Interviewer: The target is the hemerythrin-like domain-containing protein from Candidatus Pacearchaeota.
Target sequence: MITSVEIIKKEHIQIERELVEIEIIIDENEVNYPNLIHVFKNLFNYWDSHEEKEELLLKSLGREGAVIEKMILQHKELRGRKKVIQDAINSGNELELKITLDTDARFFIDKVRKHIAQEEELFKSLW
The starting binder is a 63-residue minibinder.
Starting sequence: MKKKDDFTPEEGKRIAELFERGSIEETMREMGIAAPSAHFFLKFNGIKISEADLETFYRLVKQ

Co-folded model of the target and the binder:
Amino acid sequence: MITSVEIIKKEHIQIERELVEIEIIIDENEVNYPNLIHVFKNLFNYWDSHEEKEELLLKSLGREGAVIEKMILQHKELRGRKKVIQDAINSGNELELKITLDTDARFFIDKVRKHIAQEEELFKSLW
Amino acid sequence: MKKKDDFTPEEGKRIAELFERGSIEETMREMGIAAPSAHFFLKFNGIKISEADLETFYRLVKQ
Repeated sequence: MITSVEIIKKEHIQIERELVEIEIIIDENEVNYPNLIHVFKNLFNYWDSHEEKEELLLKSLGREGAVIEKMILQHKELRGRKKVIQDAINSGNELELKITLDTDARFFIDKVRKHIAQEEELFKSLW
Repeated sequence: MKKKDDFTPEEGKRIAELFERGSIEETMREMGIAAPSAHFFLKFNGIKISEADLETFYRLVKQ
């Protein structure tokens, strides 16, 4: 449990670093799309592994079903938002990608940050 | 203005129907959602957005 929590917390740090990198890229006047696609693919692969570990940890806590259900629902929303971003990346349509970067990507980043903050608060309540 | 984290299959169909009529603003008004939310719902439901509609979304998002 402690080792799993420490692993998850370290993964949160790495995820935040990647979110910052994406924000820097999408805020550029001329977006480097190959670099952006690379960083998003890395983030999404990392996130999938992180999400699996996190759900196992949350289910093992056995404390409050409502909090656990809330976290699982947030994962479902993030998966849906991830799919929209992935589809835009794969579309080959530059205007669609620009809209997605200005909306769905920024919302995804915000929701990941909020999700992580809520999990870190939960971890504090355990210790 | 209403933000919607979930919608029923019926609401999803209603969004698609309103958008099919070619009125992004009407879709937003009837469903009580902002342009970013409308864009997400259309994309998540696999609804194709024409190049002209993409330009309209881009304008609305930049407001």
All structures and binding effects discussed here are computed; none has been measured. In the first round, P36D replaces a proline on the binder's helix 3 with an aspartate. What does it do?

Designer: It is predicted to be tolerated, with no real change in affinity, so the starting design stays the running best. P36 lies against the target's T103 and F107, and D36 keeps both contacts. The binder's F40 also picks up a contact with the target's D104. Retaining the original contacts probably explains why swapping a nonpolar ring for a charged side chain matters so little here.

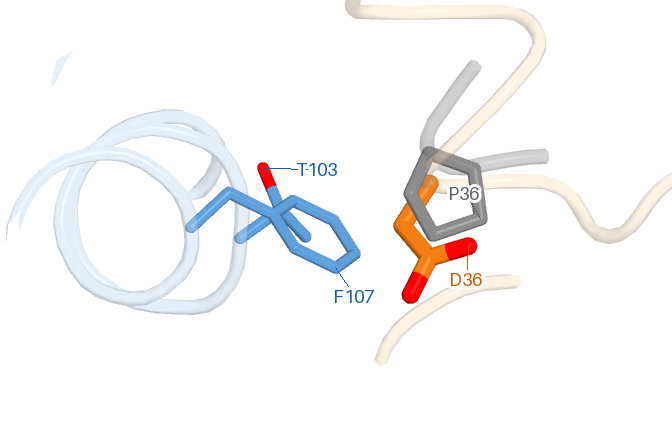
Close-up of P36D beside target residues T103 and F107, with the old side chain in gray, the new one in orange and the target in blue. Dashes in these pictures mark polar contacts in a single prediction; a bond that most other predictions lack is treated as absent in the text.

Interviewer: The next substitution is H39W, also on helix 3. How does tryptophan compare with histidine?

Designer: H39W is expected to enhance affinity, and it becomes part of the running best. H39 sits against the target's I99 and hydrogen-bonds to D104. W39 keeps I99, adds contact with E96, and hydrogen-bonds to T100 instead of D104. A likely reason is size: the larger aromatic side chain can cover more of the target while still offering a polar group.

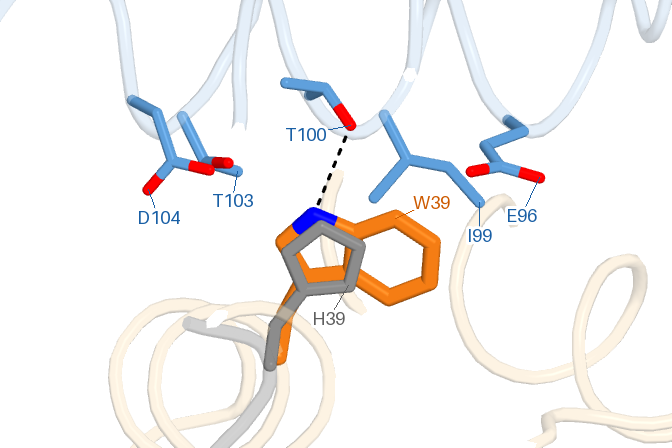
Close-up of H39W with target residues E96, I99, T100, T103 and D104.

Interviewer: Now two substitutions arrive together, K3L/E51Q. Position 3 is in the binder's N-terminal loop and position 51 is on helix 4. What happens to the score?

Designer: Very little; the pair is predicted to be roughly neutral, and neither change is carried forward. K3 has no lasting contact with the target, whereas L3 reaches F107, a plausible match between two nonpolar side chains. E51 makes only light contact with N93 and L95, and Q51 does the same. Elsewhere, the binder's E55 gains contact with L95, while W39 loses its hydrogen bond to T100. The round can't say whether one substitution offsets the other.

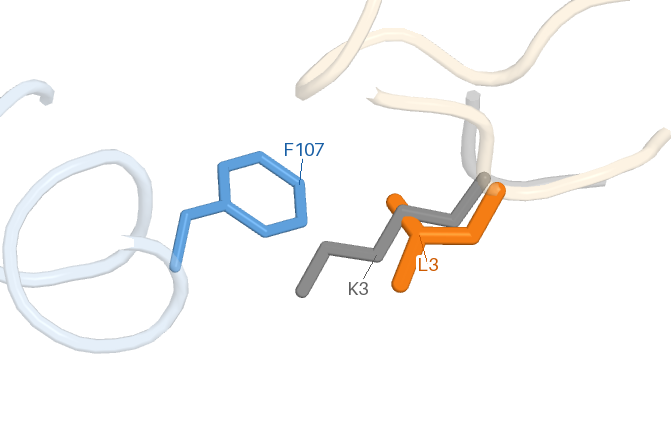
Close-up of K3L beside target residue F107.

Interviewer: Back on helix 3, K43V exchanges a lysine for a valine. What is the effect?

Designer: It is predicted to be severely damaging, so K43 stays. In the running best, K43 rests against the target's V84 and E96 and forms a salt bridge with E96. With V43, the model finds no binding arrangement it can trust. Valine has no charge to pair with E96, which is probably a large part of the loss.

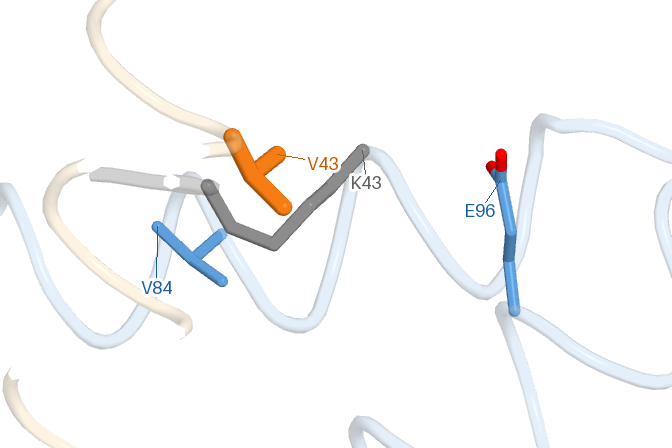
Close-up of K43V with target residues V84 and E96.

Interviewer: Helix 4 carries Y58. What if it becomes glutamine, Y58Q?

Designer: That is inferior by the score, a plain loss rather than an extreme one, and Y58 is kept. The tyrosine lies across the target's L95, K98 and I99. For Q58, the prediction offers no dependable set of contacts. Glutamine is polar and lacks an aromatic ring, so it is likely a poorer partner for a surface that includes L95 and I99.

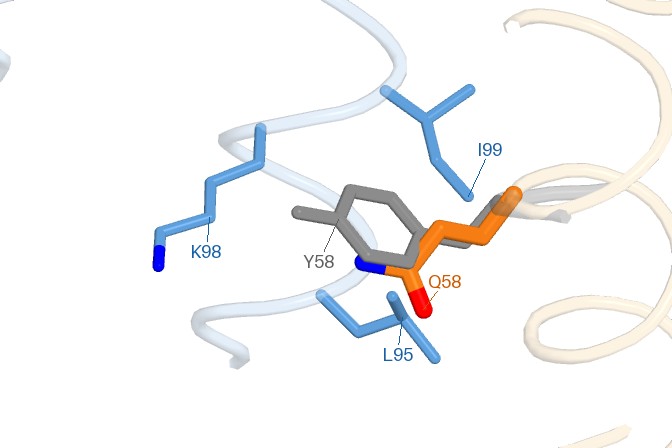
Close-up of Y58Q with target residues L95, K98 and I99.

Interviewer: The following round pairs E55A/F57Y, both on helix 4. One shortens a charged side chain, and the other adds a hydroxyl to an aromatic ring. How do they fare?

Designer: Together they are expected to reduce affinity sharply, and the running best doesn't change. E55 has a slight contact with the target's L95, while F57 sits against I99. The variant has no reliably predicted pose, so its new contacts can't be read. The added hydroxyl may suit nonpolar I99 poorly, but that is only a possibility: the two substitutions are never separated, and neither can be blamed alone.

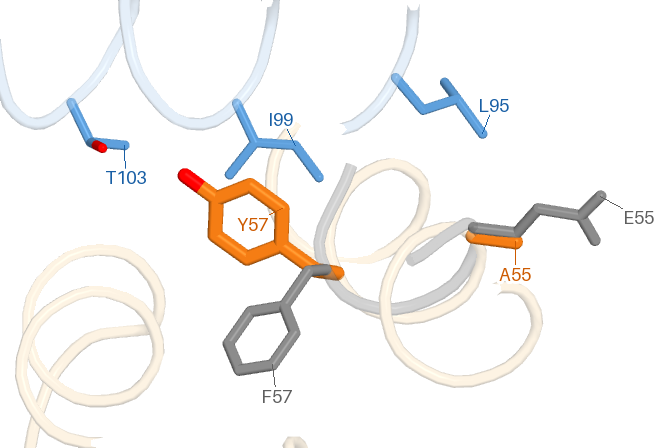
Close-up of E55A/F57Y, laid onto the earlier design's pose, with target residues L95, I99 and T103.

Interviewer: Position 43 returns in K43R/V61A. Arginine keeps the positive charge, while alanine trims a valine on helix 4. Does the pair hold up?

Designer: No, it is far inferior by the score, and K43 and V61 both remain. K43 has its salt bridge with E96 and its contact with V84; V61 touches the target's T103. Neither new residue has a trustworthy placement. Alanine offers less nonpolar surface than valine, which might contribute, but the pair doesn't show which substitution does the harm.

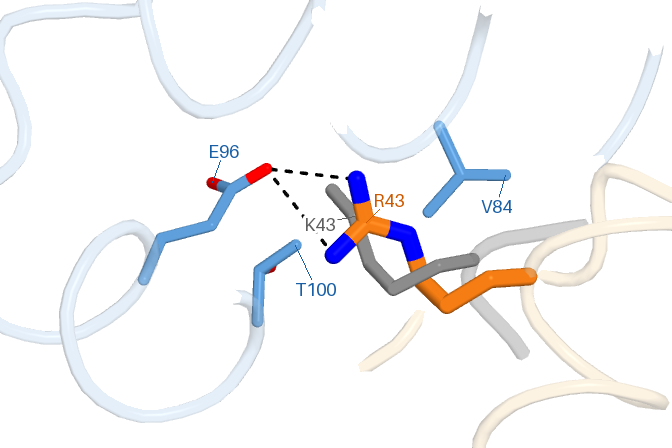
Close-up of K43R with target residues V84, E96 and T100.

Interviewer: And K43W, which puts a large aromatic side chain at that position by itself?

Designer: It is predicted to be strongly damaging and is not kept. K43 loses its place beside V84 and E96, and no credible arrangement emerges for W43. Tryptophan brings plenty of surface but no positive charge, so bulk probably doesn't make up for the missing salt bridge with E96.

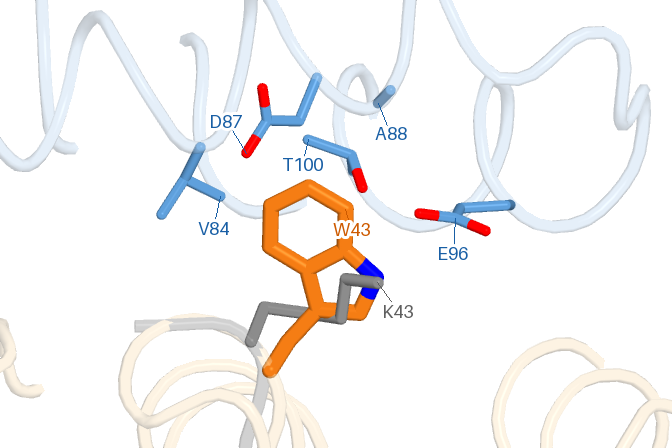
Close-up of K43W, laid onto the earlier design's pose, with target residues V84, D87, A88, E96 and T100.

Interviewer: Next comes K43R/F44L, two neighbors on helix 3. Arginine again keeps the charge, and leucine replaces an aromatic residue. What is the result?

Designer: The pair is predicted to be advantageous, and both substitutions enter the running best. R43 still touches V84 and keeps the salt bridge with E96, though its broader contact with E96 goes. L44 holds the same target neighbors as F44, namely G80 and V84. The binder's E55 also settles against L95. Keeping the positive charge opposite E96 is likely important, but the gain belongs to the pair. It also shows that K43R isn't ruinous in every setting.

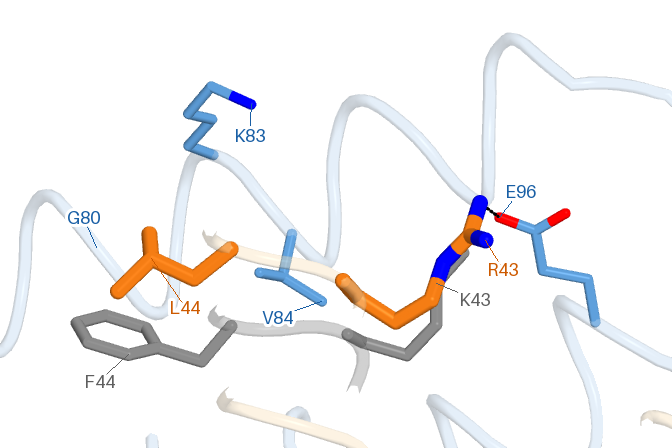
Close-up of K43R/F44L with target residues G80, K83, V84 and E96.

Interviewer: Four substitutions now come at once: D5H/R43K/E51R/Y58I. They touch the N-terminal loop, helix 3 and helix 4. What do they do together?

Designer: They are expected to reduce affinity severely, and none is carried forward. Before the change, D5 grazes the target's E77 and R81, R43 bridges to E96, E51 lightly meets N93 and L95, and Y58 covers L95, K98 and I99. None of the four replacements gets a confident placement. Losing the aromatic ring at position 58 may hurt, as Y58Q suggests, but four simultaneous changes leave the cause open.

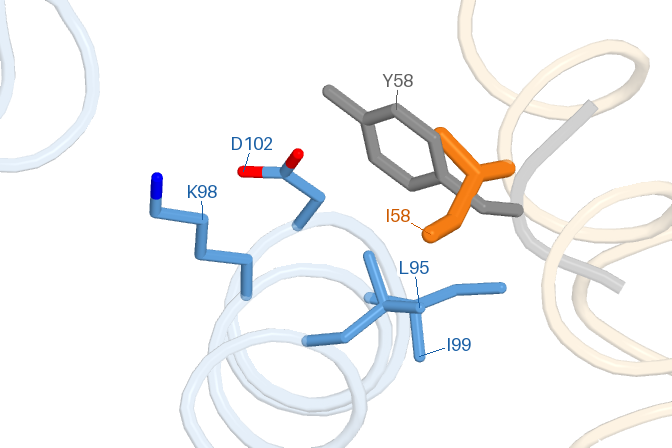
Close-up of Y58I with target residues L95, K98, I99 and D102.

Interviewer: D6F is a single substitution in the N-terminal loop, aspartate to phenylalanine. Does it help?

Designer: It is inferior by the score, so D6 stays. Yet the contacts look richer. D6 has no stable target contact, while F6 lies against K76 and E77. The binder's K3 also reaches F107, and D5 makes firmer contact with E77. These contacts don't explain the loss, which is a useful warning against judging a variant by added contacts alone.

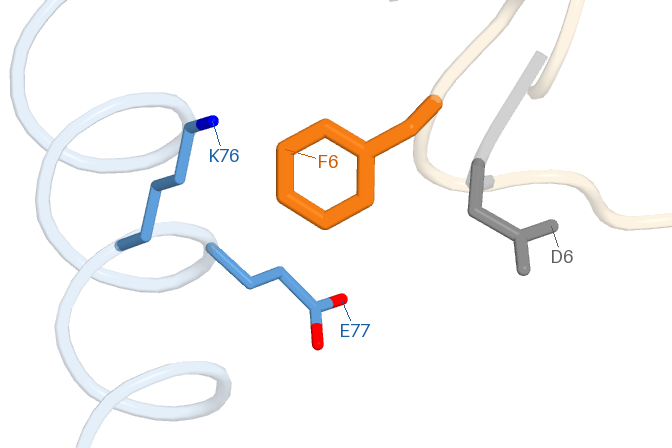
Close-up of D6F with target residues K76 and E77.

Interviewer: On helix 3, F40V/R43L shrinks an aromatic residue and removes a charge. What follows?

Designer: The pair is predicted to be severely damaging, and the running best keeps F40 and R43. F40 spans the target's G80, R81 and V84, while R43 touches V84 and bridges to E96. The variant's pose is too uncertain to give new contacts. Valine has less surface than phenylalanine, and leucine can't form the salt bridge; either loss could matter, and the round doesn't divide the damage.

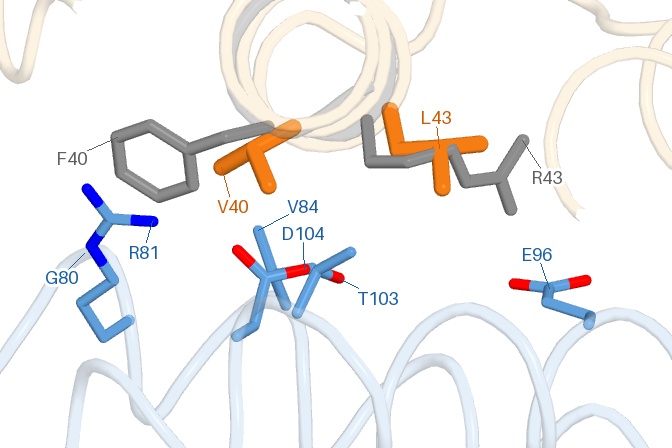
Close-up of F40V/R43L, laid onto the earlier design's pose, with target residues G80, R81, V84, E96, T103 and D104.

Interviewer: Another set of four is K3Y/D5S/E20A/T27V. Two lie in the N-terminal loop, one on helix 1 and one on helix 2. How does the set score?

Designer: It is superior by the score, and all four substitutions join the running best. K3 has no steady contact, but Y3 meets the target's F107. D5 only skims E77 and R81, whereas S5 rests against E77 and hydrogen-bonds to it. Neither position 20 nor position 27 contacts the target before or after. Removing a negative charge near E77 is a plausible benefit, though the set doesn't isolate it.

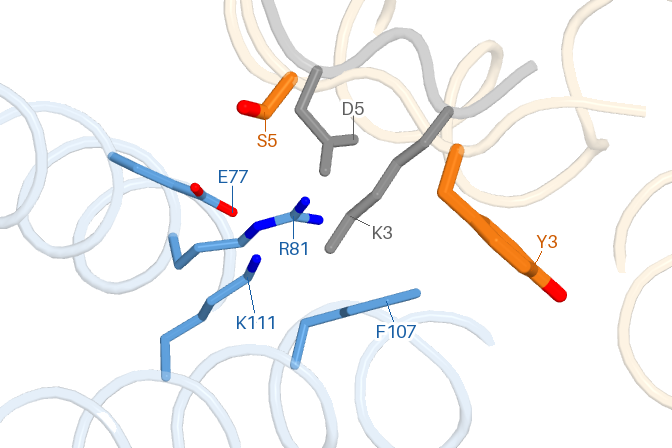
Close-up of K3Y and D5S with target residues E77, R81, F107 and K111.

Interviewer: S5D/R43A then puts aspartate back at position 5 and cuts the arginine on helix 3 down to alanine. What is the outcome?

Designer: Together they are expected to reduce affinity greatly, and both are left out. S5 gives up its contact and hydrogen bond with E77, and R43 gives up V84 and the salt bridge with E96. Neither replacement has a pose worth interpreting. Alanine can't supply the charge that faces E96, a likely contributor, but the share due to S5D remains unknown.

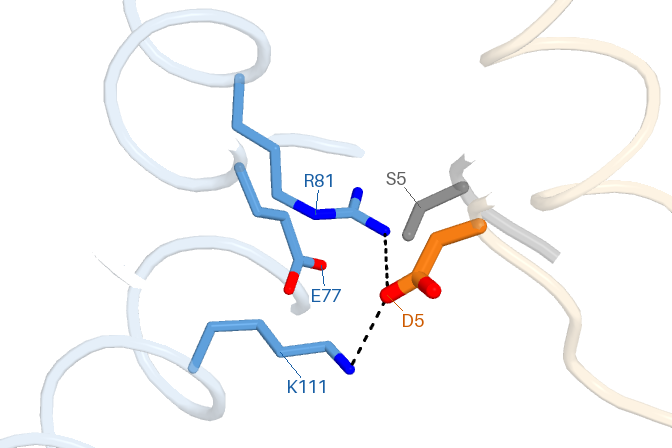
Close-up of S5D with target residues E77, R81 and K111.

Interviewer: What about S5K alone, which places a positive charge in that loop?

Designer: It is predicted to be damaging, plainly but not drastically, so S5 stays. S5 touches E77 and hydrogen-bonds to it; K5 holds no lasting contact with the target. Opposite charges might suggest a good match between lysine and E77, but the predicted pose shows no such pairing. The lost serine contacts fit the lower rank, though why lysine fails to replace them isn't clear.

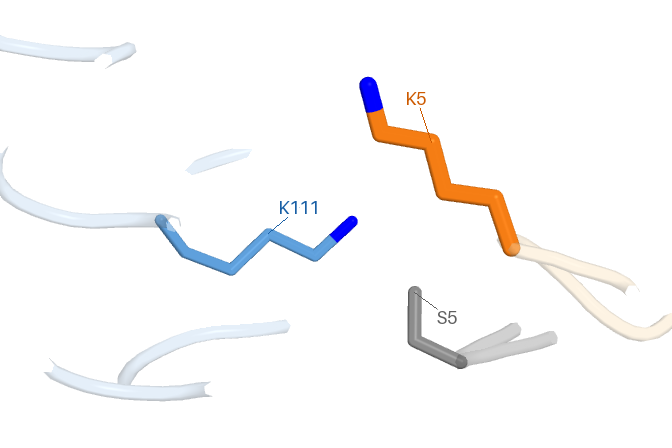
Close-up of S5K, with the old binder laid onto the new pose, beside target residue K111.

Interviewer: D6F now comes back, this time in a running best that has Y3, S5, A20 and V27. Does the new setting matter?

Designer: It appears to: here D6F is expected to enhance affinity, and F6 is carried forward. In this version D6 has a salt bridge with the target's K76. F6 gives that up and lies against K76 and E77 instead, while the binder's S5 gains a hydrogen bond to R81. The same substitution loses in the earlier background, so its value seems to depend on its surroundings. The contacts don't show which of the four earlier changes makes the difference.

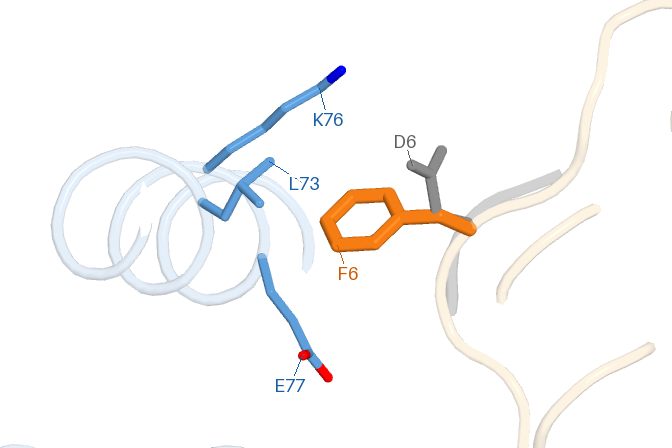
Close-up of D6F with target residues L73, K76 and E77.

Interviewer: The next pair is S5D/W39Y, one in the loop and one on helix 3. Can aspartate and the smaller aromatic residue hold their places?

Designer: They keep many contacts, but the pair is far inferior by the score and is not adopted. S5 touches E77 and hydrogen-bonds to both E77 and R81. D5 still lies by E77, now with like charges close together, and forms salt bridges with R81 and K111. W39 contacts E96 and I99 and hydrogen-bonds to D104; Y39 stays against I99 and hydrogen-bonds to T100 and to the backbone of E96. R43 gains contact with E96, but F6 loses K76 and V61 loses I99. Repulsion between D5 and E77 may contribute, as may the smaller ring at 39, but their effects aren't separated.

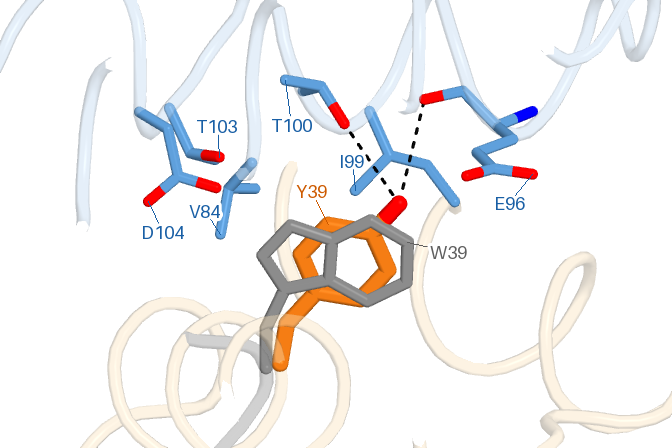
Close-up of W39Y with target residues V84, E96, I99, T100, T103 and D104.

Interviewer: R43M replaces the arginine with a long, uncharged side chain. Is length enough?

Designer: Apparently not: it is predicted to be severely damaging, and R43 remains. M43 touches both V84 and E96, but the salt bridge with E96 disappears. W39 gains a hydrogen bond to T100, while P36 loses contact with F107. Since M43 still reaches the same part of the target, the missing positive charge is the likeliest main reason for the drop.

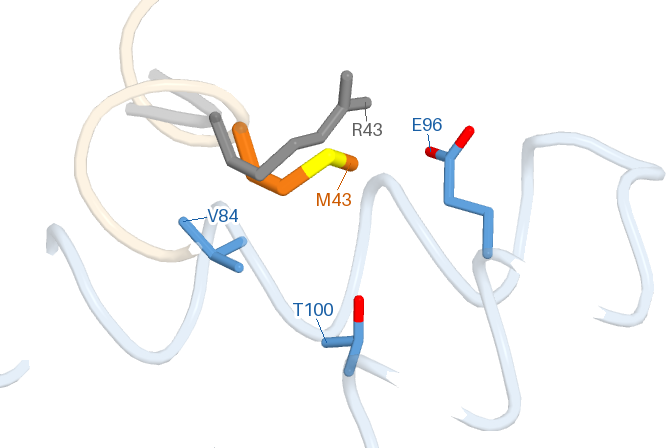
Close-up of R43M with target residues V84, E96 and T100.

Interviewer: And S5Y, which puts a large aromatic residue in the N-terminal loop?

Designer: It is expected to reduce affinity drastically, so S5 is retained. The serine touches E77 and hydrogen-bonds to E77 and R81. Y5 lies against E77 and K111 but has neither hydrogen bond. The extra bulk probably doesn't repay those lost polar contacts.

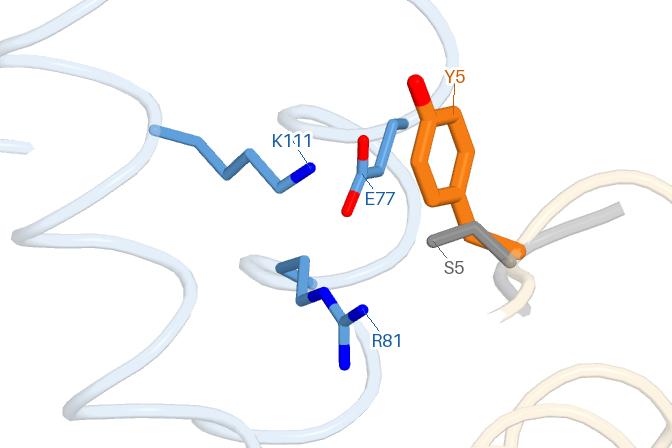
Close-up of S5Y with target residues E77, R81 and K111.

Interviewer: Which design stands as the overall best, then?

Designer: It is the running best after the second D6F round, and it is predicted to be far superior to the start. It carries K3Y, D5S, D6F, E20A, T27V, H39W, K43R and F44L.
Final sequence: MKYKSFFTPEEGKRIAELFARGSIEEVMREMGIAAPSAWFFLRLNGIKISEADLETFYRLVKQ

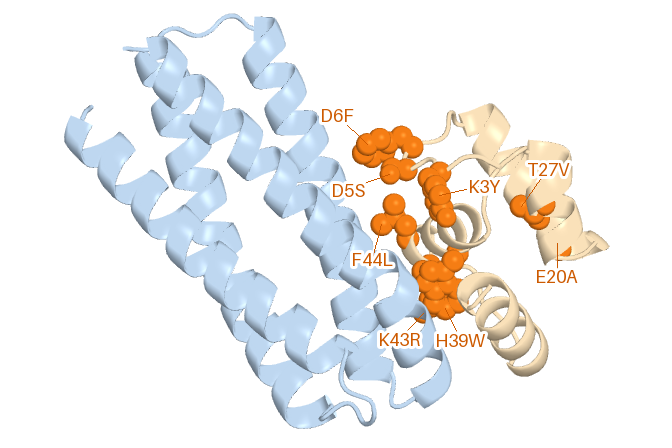
The whole final complex, with the target in pale blue, the binder in pale orange and the side chains that differ from the start as orange spheres.

Interviewer: What does this target want from a binder?

Designer: The predictions favor a positive charge at position 43, facing E96. Lysine and arginine both appear in running bests, while valine, tryptophan and methionine each fail badly alone. Arginine's edge over lysine is unproven, because K43R wins only alongside F44L and loses alongside V61A.

Around that charge, the predictions favor nonpolar and aromatic surface. W39 beats histidine against I99 and E96, and Y58 beats glutamine across L95, K98 and I99. F40, by G80, R81 and V84, looks worth keeping, though F40V is tested only with R43L. L44 serves well beside G80 and V84, again with credit shared. L54, against L95 and I99, is never varied. Position 36 is more forgiving: proline and aspartate score alike in the starting background.

In the N-terminal loop, a small polar serine at position 5 suits E77 and R81. Lysine and tyrosine both do worse there, and aspartate risks repulsion from E77, though it is never tested alone. Y3 can meet F107, and F6 can cover K76 and E77, but F6 helps only in the later background.

So the things to avoid are an uncharged residue at 43, a nonaromatic one at 58, and bulk or a lysine at 5. Above all, extra contacts shouldn't be taken as proof of a better design: the first D6F round gains several and still ranks lower.